The target was a DUF1934 domain-containing protein from Lactobacillus, possibly a single domain of it: MTKVKIDFTSRITQGKENETFTKKCQGELIESGETTRVSYLEDGKVPVKILIRENNVIIRRGRDQNNYSQLHFIVGERKDCRYVAQGYQMDLQSTTEFIKFFSKNNNSRELQIEYNLYSGLYLIGNYTVTLIFT

The starting binder was a 114-residue nanobody: QVQLVESGGGLVQAGGSLRLSCAASGSLRFALMVGWYRQAPGKQRELVAAIPANGKIKYADSVKGRFTLSRDNAKNTVYLQMNSLKPEDTAVYYCNVTGIVDYWGQGTQVTVSS

Folding the sequences together gives this model.
Amino acid sequence: MTKVKIDFTSRITQGKENETFTKKCQGELIESGETTRVSYLEDGKVPVKILIRENNVIIRRGRDQNNYSQLHFIVGERKDCRYVAQGYQMDLQSTTEFIKFFSKNNNSRELQIEYNLYSGLYLIGNYTVTLIFT
Amino acid sequence: QVQLVESGGGLVQAGGSLRLSCAASGSLRFALMVGWYRQAPGKQRELVAAIPANGKIKYADSVKGRFTLSRDNAKNTVYLQMNSLKPEDTAVYYCNVTGIVDYWGQGTQVTVSS
């Protein structure tokens, strides 16, 4: 178990429009076999858990069944993703272009995910997510 | 990063109307869902109306036909037109933006007297 600083960046693009979101948090990183687990509190309140395997990532946010999300990323596969806000459920799908998880320096790791998020046939956007664990 | 400010609440008699506004300090274009929730004392917060990213507006059954949700992307503002108000609509109304990060306003009180 390693305590880490987490730099989260998500860049969202649709057509000519783009926007970037950033967050800085602290959390824990645990490696076990081919699996890396990350956990932290977003804004000190919202639990986030990330399960990282080769070409397969799950990100779960939230503490209860009325307010949570689960995004699943498998390279080359269309995966079901779920957002529930105040009991209202949105069923979304991801298509993942790449997942990279590597040591950037001796003291840091980096997770990169590029994916598209859909609601049925409707493209919500292309996302490039970078998490740097230091 | 995004701040949400609600306005337009107040006291109104049953059968009356109010228009709520929620102004965002940043772009709402990439939100997965933008809308209004409400919470009466002692109750759980519930969905009132929301615009998902695909633009198909969702309404709670209890407000269908009476409330109208709209948005103005150029102004980063979401509106809730509330008509034919009933005492059971009394609650604090919250603006919410759902996405990778969720944002909530501080709420605006709506009180409907009989």

The site lay mostly on the target's β-strands. Its Ile12 and Glu17 to Glu19 met the binder's CDR1, while its Tyr83, Tyr88, Met90, Leu92 and Ile124 offered a largely hydrophobic surface. Numbering is sequential along each chain, without an antibody scheme. All structures and binding effects here were computed, and none was measured. Each variant was compared with its parent, the best design up to that point.

## Variant 1: Arg29 to Gln

Arg29, in the binder's CDR1, formed a salt bridge with target Glu17. With Gln there, predicted affinity was essentially unchanged, and the parent stayed. Gln29 lay against Glu17 and hydrogen-bonded to target Gln14, so a neutral polar contact apparently served about as well as the charge pair.

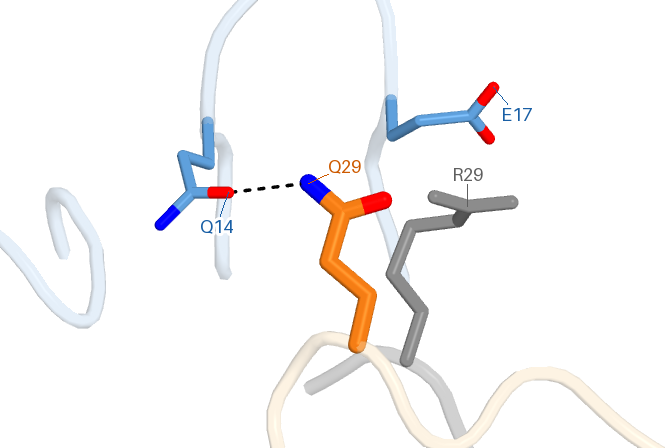
Binder Arg29 to Gln near target Gln14 and Glu17, with the old side chain gray, the new one orange and target residues blue. The close-ups each come from a single predicted structure, whose polar contacts are dashed; the text follows the consensus of the predictions, so the two can differ.

## Variant 2: Ile100 to His

Ile100 in CDR3 touched target Phe8, Ile12 and Tyr127, and its backbone hydrogen-bonded to target Arg61. The His variant was predicted to bind more tightly and became the parent. His100 retained only the Tyr127 contact, while binder Gly99 gained a backbone hydrogen bond to target Tyr83. A small polar ring may have let the loop settle better, though the contacts alone did not explain the gain.

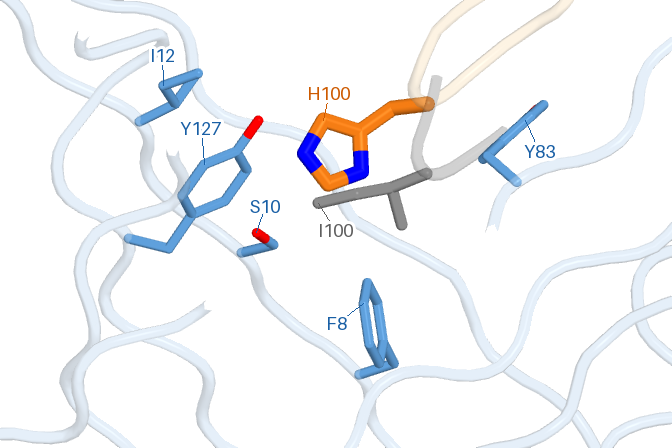
Ile100 to His, with target Phe8, Ile12, Tyr83 and Tyr127.

## Variant 3: Leu32 to Thr, Gly99 to Leu

Leu32 in CDR1 rested on target Tyr83, Met90, Leu92 and Ile124, and Gly99 made the backbone bond to Tyr83. Replacing both sharply decreased predicted affinity, and no reliable binding pose emerged. Thr may have been too small and polar for that patch, or Leu too bulky for the glycine's place. Their effects could not be separated.

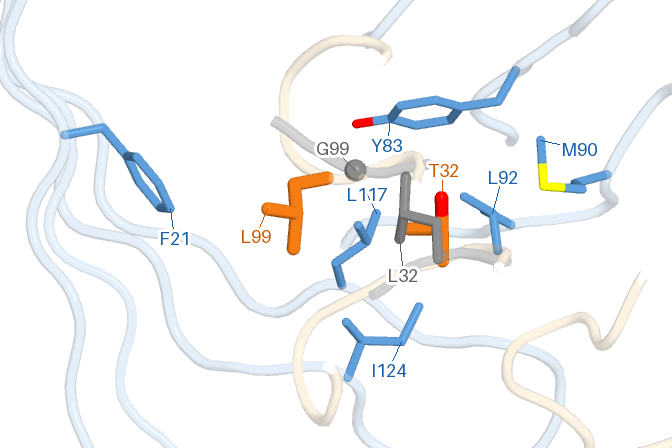
Leu32 to Thr and Gly99 to Leu, with target Tyr83, Met90, Leu92 and Ile124.

## Variant 4: Phe30 to Tyr

Phe30 in CDR1 lay across target Ile12 to Gln14 and Glu17 to Glu19. The Tyr variant underperformed in silico and was dropped. Tyr30 hydrogen-bonded to the backbone of Glu17 and Asn18 but packed less extensively, and binder Gly99 lost its bond to target Tyr83. The new bonds perhaps failed to repay the cost of burying a hydroxyl.

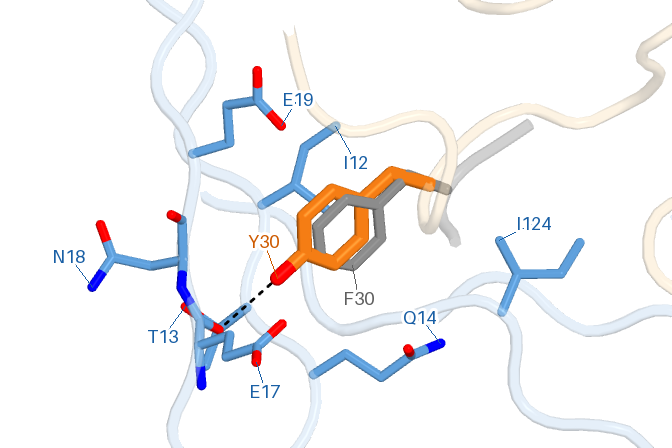
Phe30 to Tyr, with target Ile12, Gln14, Glu17, Asn18 and Glu19.

## Variant 5: Lys58 to Val

Lys58 in CDR2 leaned on target Tyr88. The Val variant performed about the same in silico, so Lys stayed. Val58 touched the same ring, suggesting that this contact needed some aliphatic surface and little from the charge.

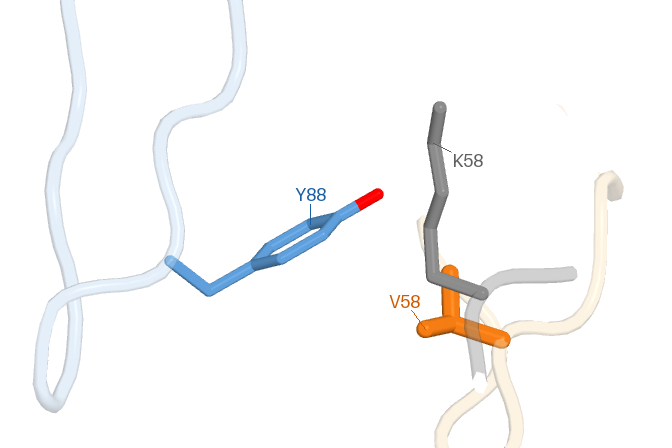
Lys58 to Val, beside target Tyr88.

## Variant 6: Arg29 to Gln, Phe30 to Tyr

In the parent, Arg29 touched target Glu17, and Phe30 covered the stretch around Ile12 and Glu19. The double replacement was predicted to bind more weakly and was set aside. Gln29 hydrogen-bonded to Glu17, as did Tyr30 to that residue's backbone. Given the earlier single replacements, Tyr was the likelier cause.

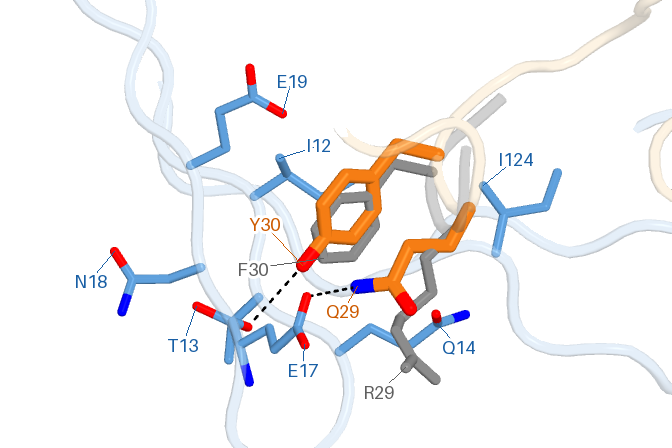
Arg29 to Gln and Phe30 to Tyr, with target Ile12, Gln14, Glu17 and Glu19.

## Variant 7: Leu32 to Pro

This replacement involved only Leu32, which sat on target Tyr83, Met90, Leu92 and Ile124. Predicted affinity decreased steeply, and the complex could not be modelled with confidence. Proline lacks leucine's reach and restricts the backbone, so it may have both vacated the patch and distorted CDR1.

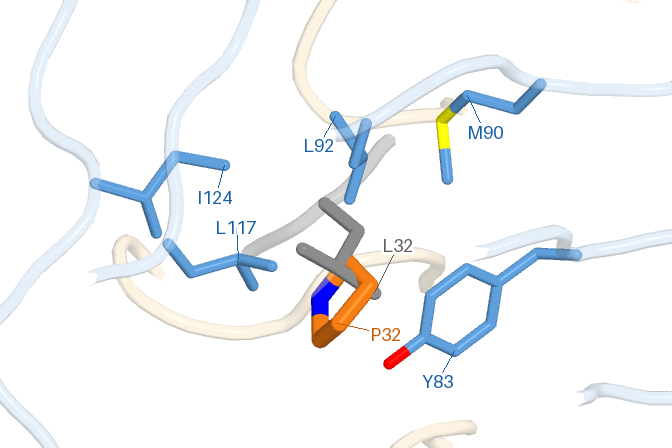
Leu32 to Pro, with target Tyr83, Met90, Leu92 and Ile124.

## Variant 8: Thr98 to Leu

Thr98 in CDR3 contacted target Tyr83 and Ala85. With Leu, predicted affinity increased, and this became the parent, carrying His100 as well. Leu98 packed against Tyr83 alone, probably suiting the aromatic ring better than a short polar side chain. Elsewhere, binder Tyr37 regained a hydrogen bond to the backbone of target Ala85 and the Arg29 salt bridge returned, although Gly99 lost its bond.

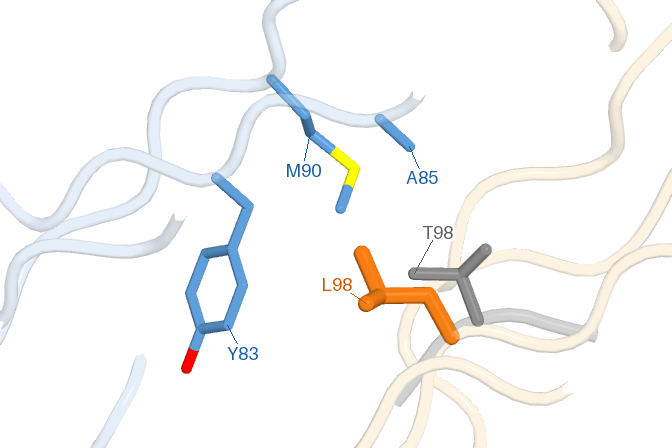
Thr98 to Leu, with target Tyr83, Ala85 and Met90.

## Variant 9: Leu98 to Tyr

Leu98, resting on target Tyr83, was exchanged for Tyr. This variant underperformed in silico, so Leu remained. Tyr98 reached target Ala85 and Met90 too, but the Arg29 salt bridge disappeared, along with a hydrogen bond from binder Asn54 to target Ser119. The larger ring may have nudged the binder out of place.

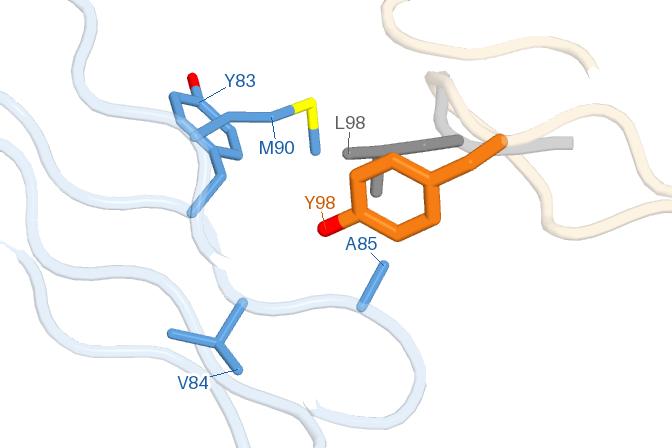
Leu98 to Tyr, with target Tyr83, Ala85 and Met90.

## Variant 10: His100 to Phe

In the current parent, His100 lay against target Phe21. The Phe variant was predicted to bind far more weakly and was discarded. Phe100 contacted target Phe8 and Arg61 instead, leaving Phe21 to binder Tyr103. Ile100 had also met Phe8 and Arg61, so hydrophobic side chains here may have drawn CDR3 into a less favorable arrangement.

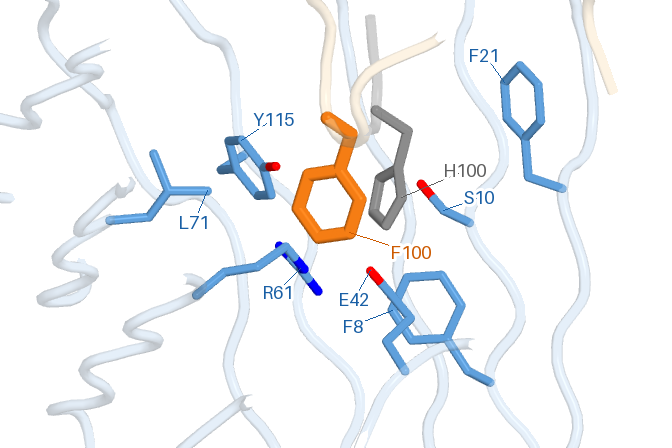
His100 to Phe, with target Phe8, Phe21 and Arg61.

## Variant 11: Phe30 to Val

Phe30 spanned target Ile12, Gln14, Glu17, Asn18 and Glu19. Shrinking it to Val decreased predicted affinity, and Phe was retained. Val30 reached only Ile12 and Glu19, and framework contacts with target Ala85, Gln86 and Tyr88 were lost. Valine was probably too small to cover a surface that suited a flat ring.

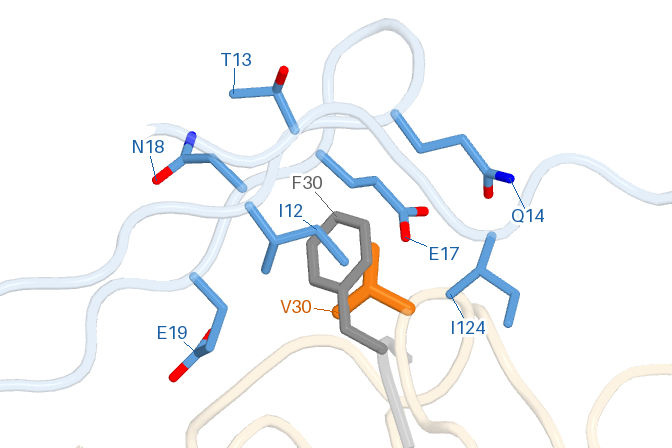
Phe30 to Val, with target Ile12, Gln14, Glu17, Asn18 and Glu19.

## Variant 12: Leu32 to Val, Leu98 to Asp

Both binder leucines touched target Tyr83, and Leu32 also met Leu92 and Ile124. The variant underperformed by a wide margin in silico and was dropped. Val32 picked up target Met90 but lost Ile124, while Asp98 hydrogen-bonded to Tyr83. Shorter reach and a charge on a hydrophobic patch were both plausible costs, and neither was tested alone.

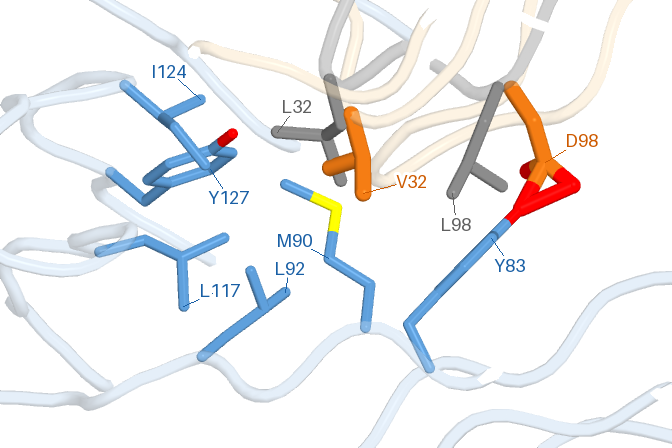
Leu32 to Val and Leu98 to Asp, with target Tyr83, Met90, Leu92 and Ile124.

## Variant 13: Pro52 to Leu, Asn96 to Arg

Pro52 in CDR2 only grazed target Met90, and Asn96 in CDR3 had no consistent target contact. Together the replacements outperformed the parent in silico, and both were carried forward. Leu52 packed against target Tyr88, while Arg96 hydrogen-bonded to target Asn67 and touched Ala85. Binder Gln1 also gained a hydrogen bond to target Lys23. The longer side chains likely bridged gaps, but neither could be credited individually.

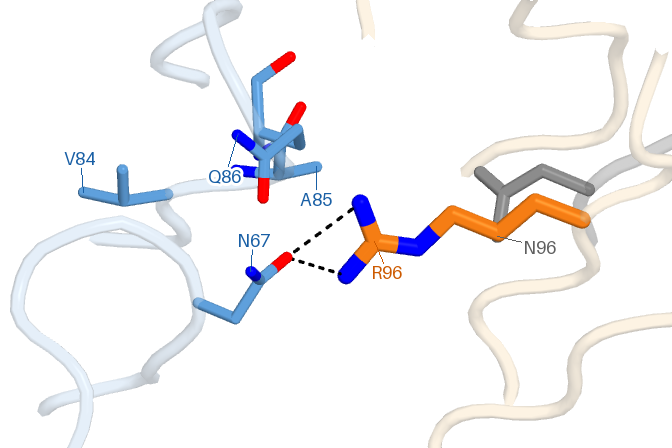
Asn96 to Arg, with target Asn67, Ala85 and Gln86.

## Variant 14: Leu98 to Thr

Leu98, still on target Tyr83, was returned to its original Thr. The reversion was predicted to bind more weakly, so Leu stayed. Thr98 merely brushed target Ala85 and Met90 and no longer packed on Tyr83, supporting the idea that leucine's nonpolar reach mattered.

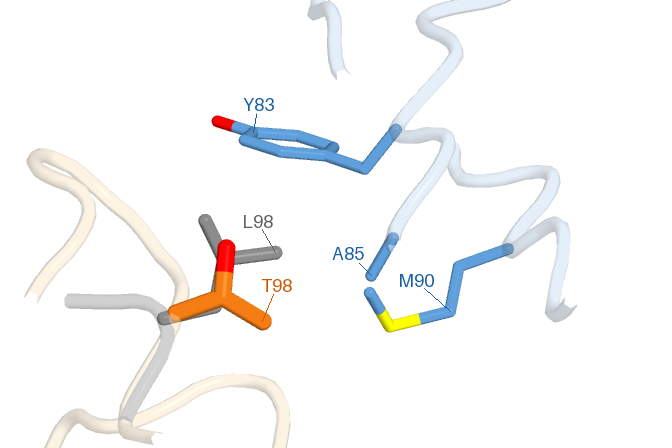
Leu98 to Thr, with target Tyr83, Ala85 and Met90.

## Variant 15: Ser27 to Leu, Phe30 to Glu

Ser27 in CDR1 scarcely touched target Glu19, whereas Phe30 lay across Ile12, Gln14 and Glu17 to Glu19. Predicted affinity decreased greatly, no credible pose was found, and the parent stood. Glu30 would have traded the ring for a negative charge beside the target's glutamates, a plausible cause, though Leu27 may have contributed.

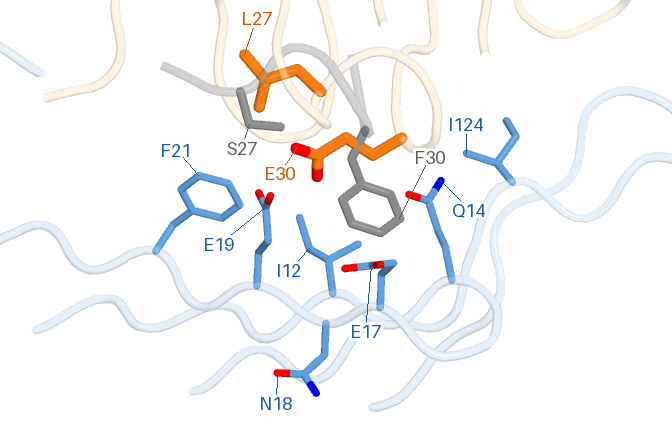
Ser27 to Leu and Phe30 to Glu, with target Ile12, Glu17 and Glu19.

## The resulting design

Variant 13 was the best overall, carrying Pro52 to Leu, Asn96 to Arg, Thr98 to Leu and Ile100 to His. It was predicted to bind far more tightly than the starting nanobody, with moderate confidence in the modelled interface.

Its sequence was: QVQLVESGGGLVQAGGSLRLSCAASGSLRFALMVGWYRQAPGKQRELVAAILANGKIKYADSVKGRFTLSRDNAKNTVYLQMNSLKPEDTAVYYCRVLGHVDYWGQGTQVTVSS

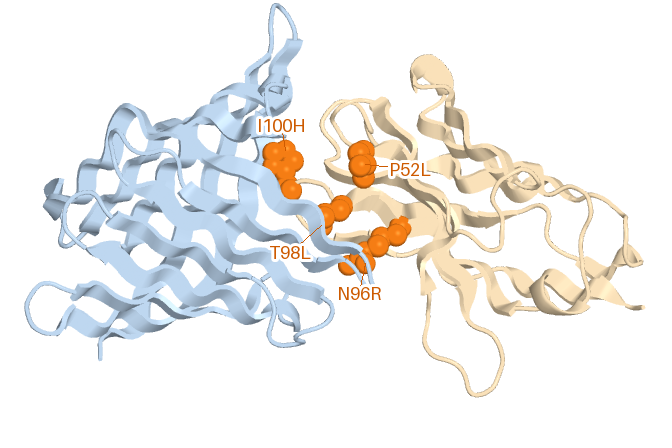
The final complex, with the target pale blue, the binder pale orange and side chains that differ from the start as orange spheres.

## What the target wants

The predictions favored a hydrophobic core of well-fitted side chains: binder Phe30 across target Ile12 and Glu17 to Glu19, Leu32 on target Tyr83, Leu92 and Ile124, and Leu98 on Tyr83. At binder position 100, the small polar ring of His, near target Phe21, was preferred to Ile or Phe. Leu52 and Arg96 were favored as a pair, reaching target Tyr88 and Asn67. Binder positions 29 and 58 tolerated Gln and Val, respectively.

The replacements to avoid, by these predictions, were Tyr or Val at binder position 30, Pro at 32, Thr or Tyr at 98, and especially Phe at 100. Acidic residues at 30 or 98, shorter side chains at 32 and bulk at 99 were also suspect, though seen only in combinations. Fit seemed to matter more than added hydrogen bonds or sheer size.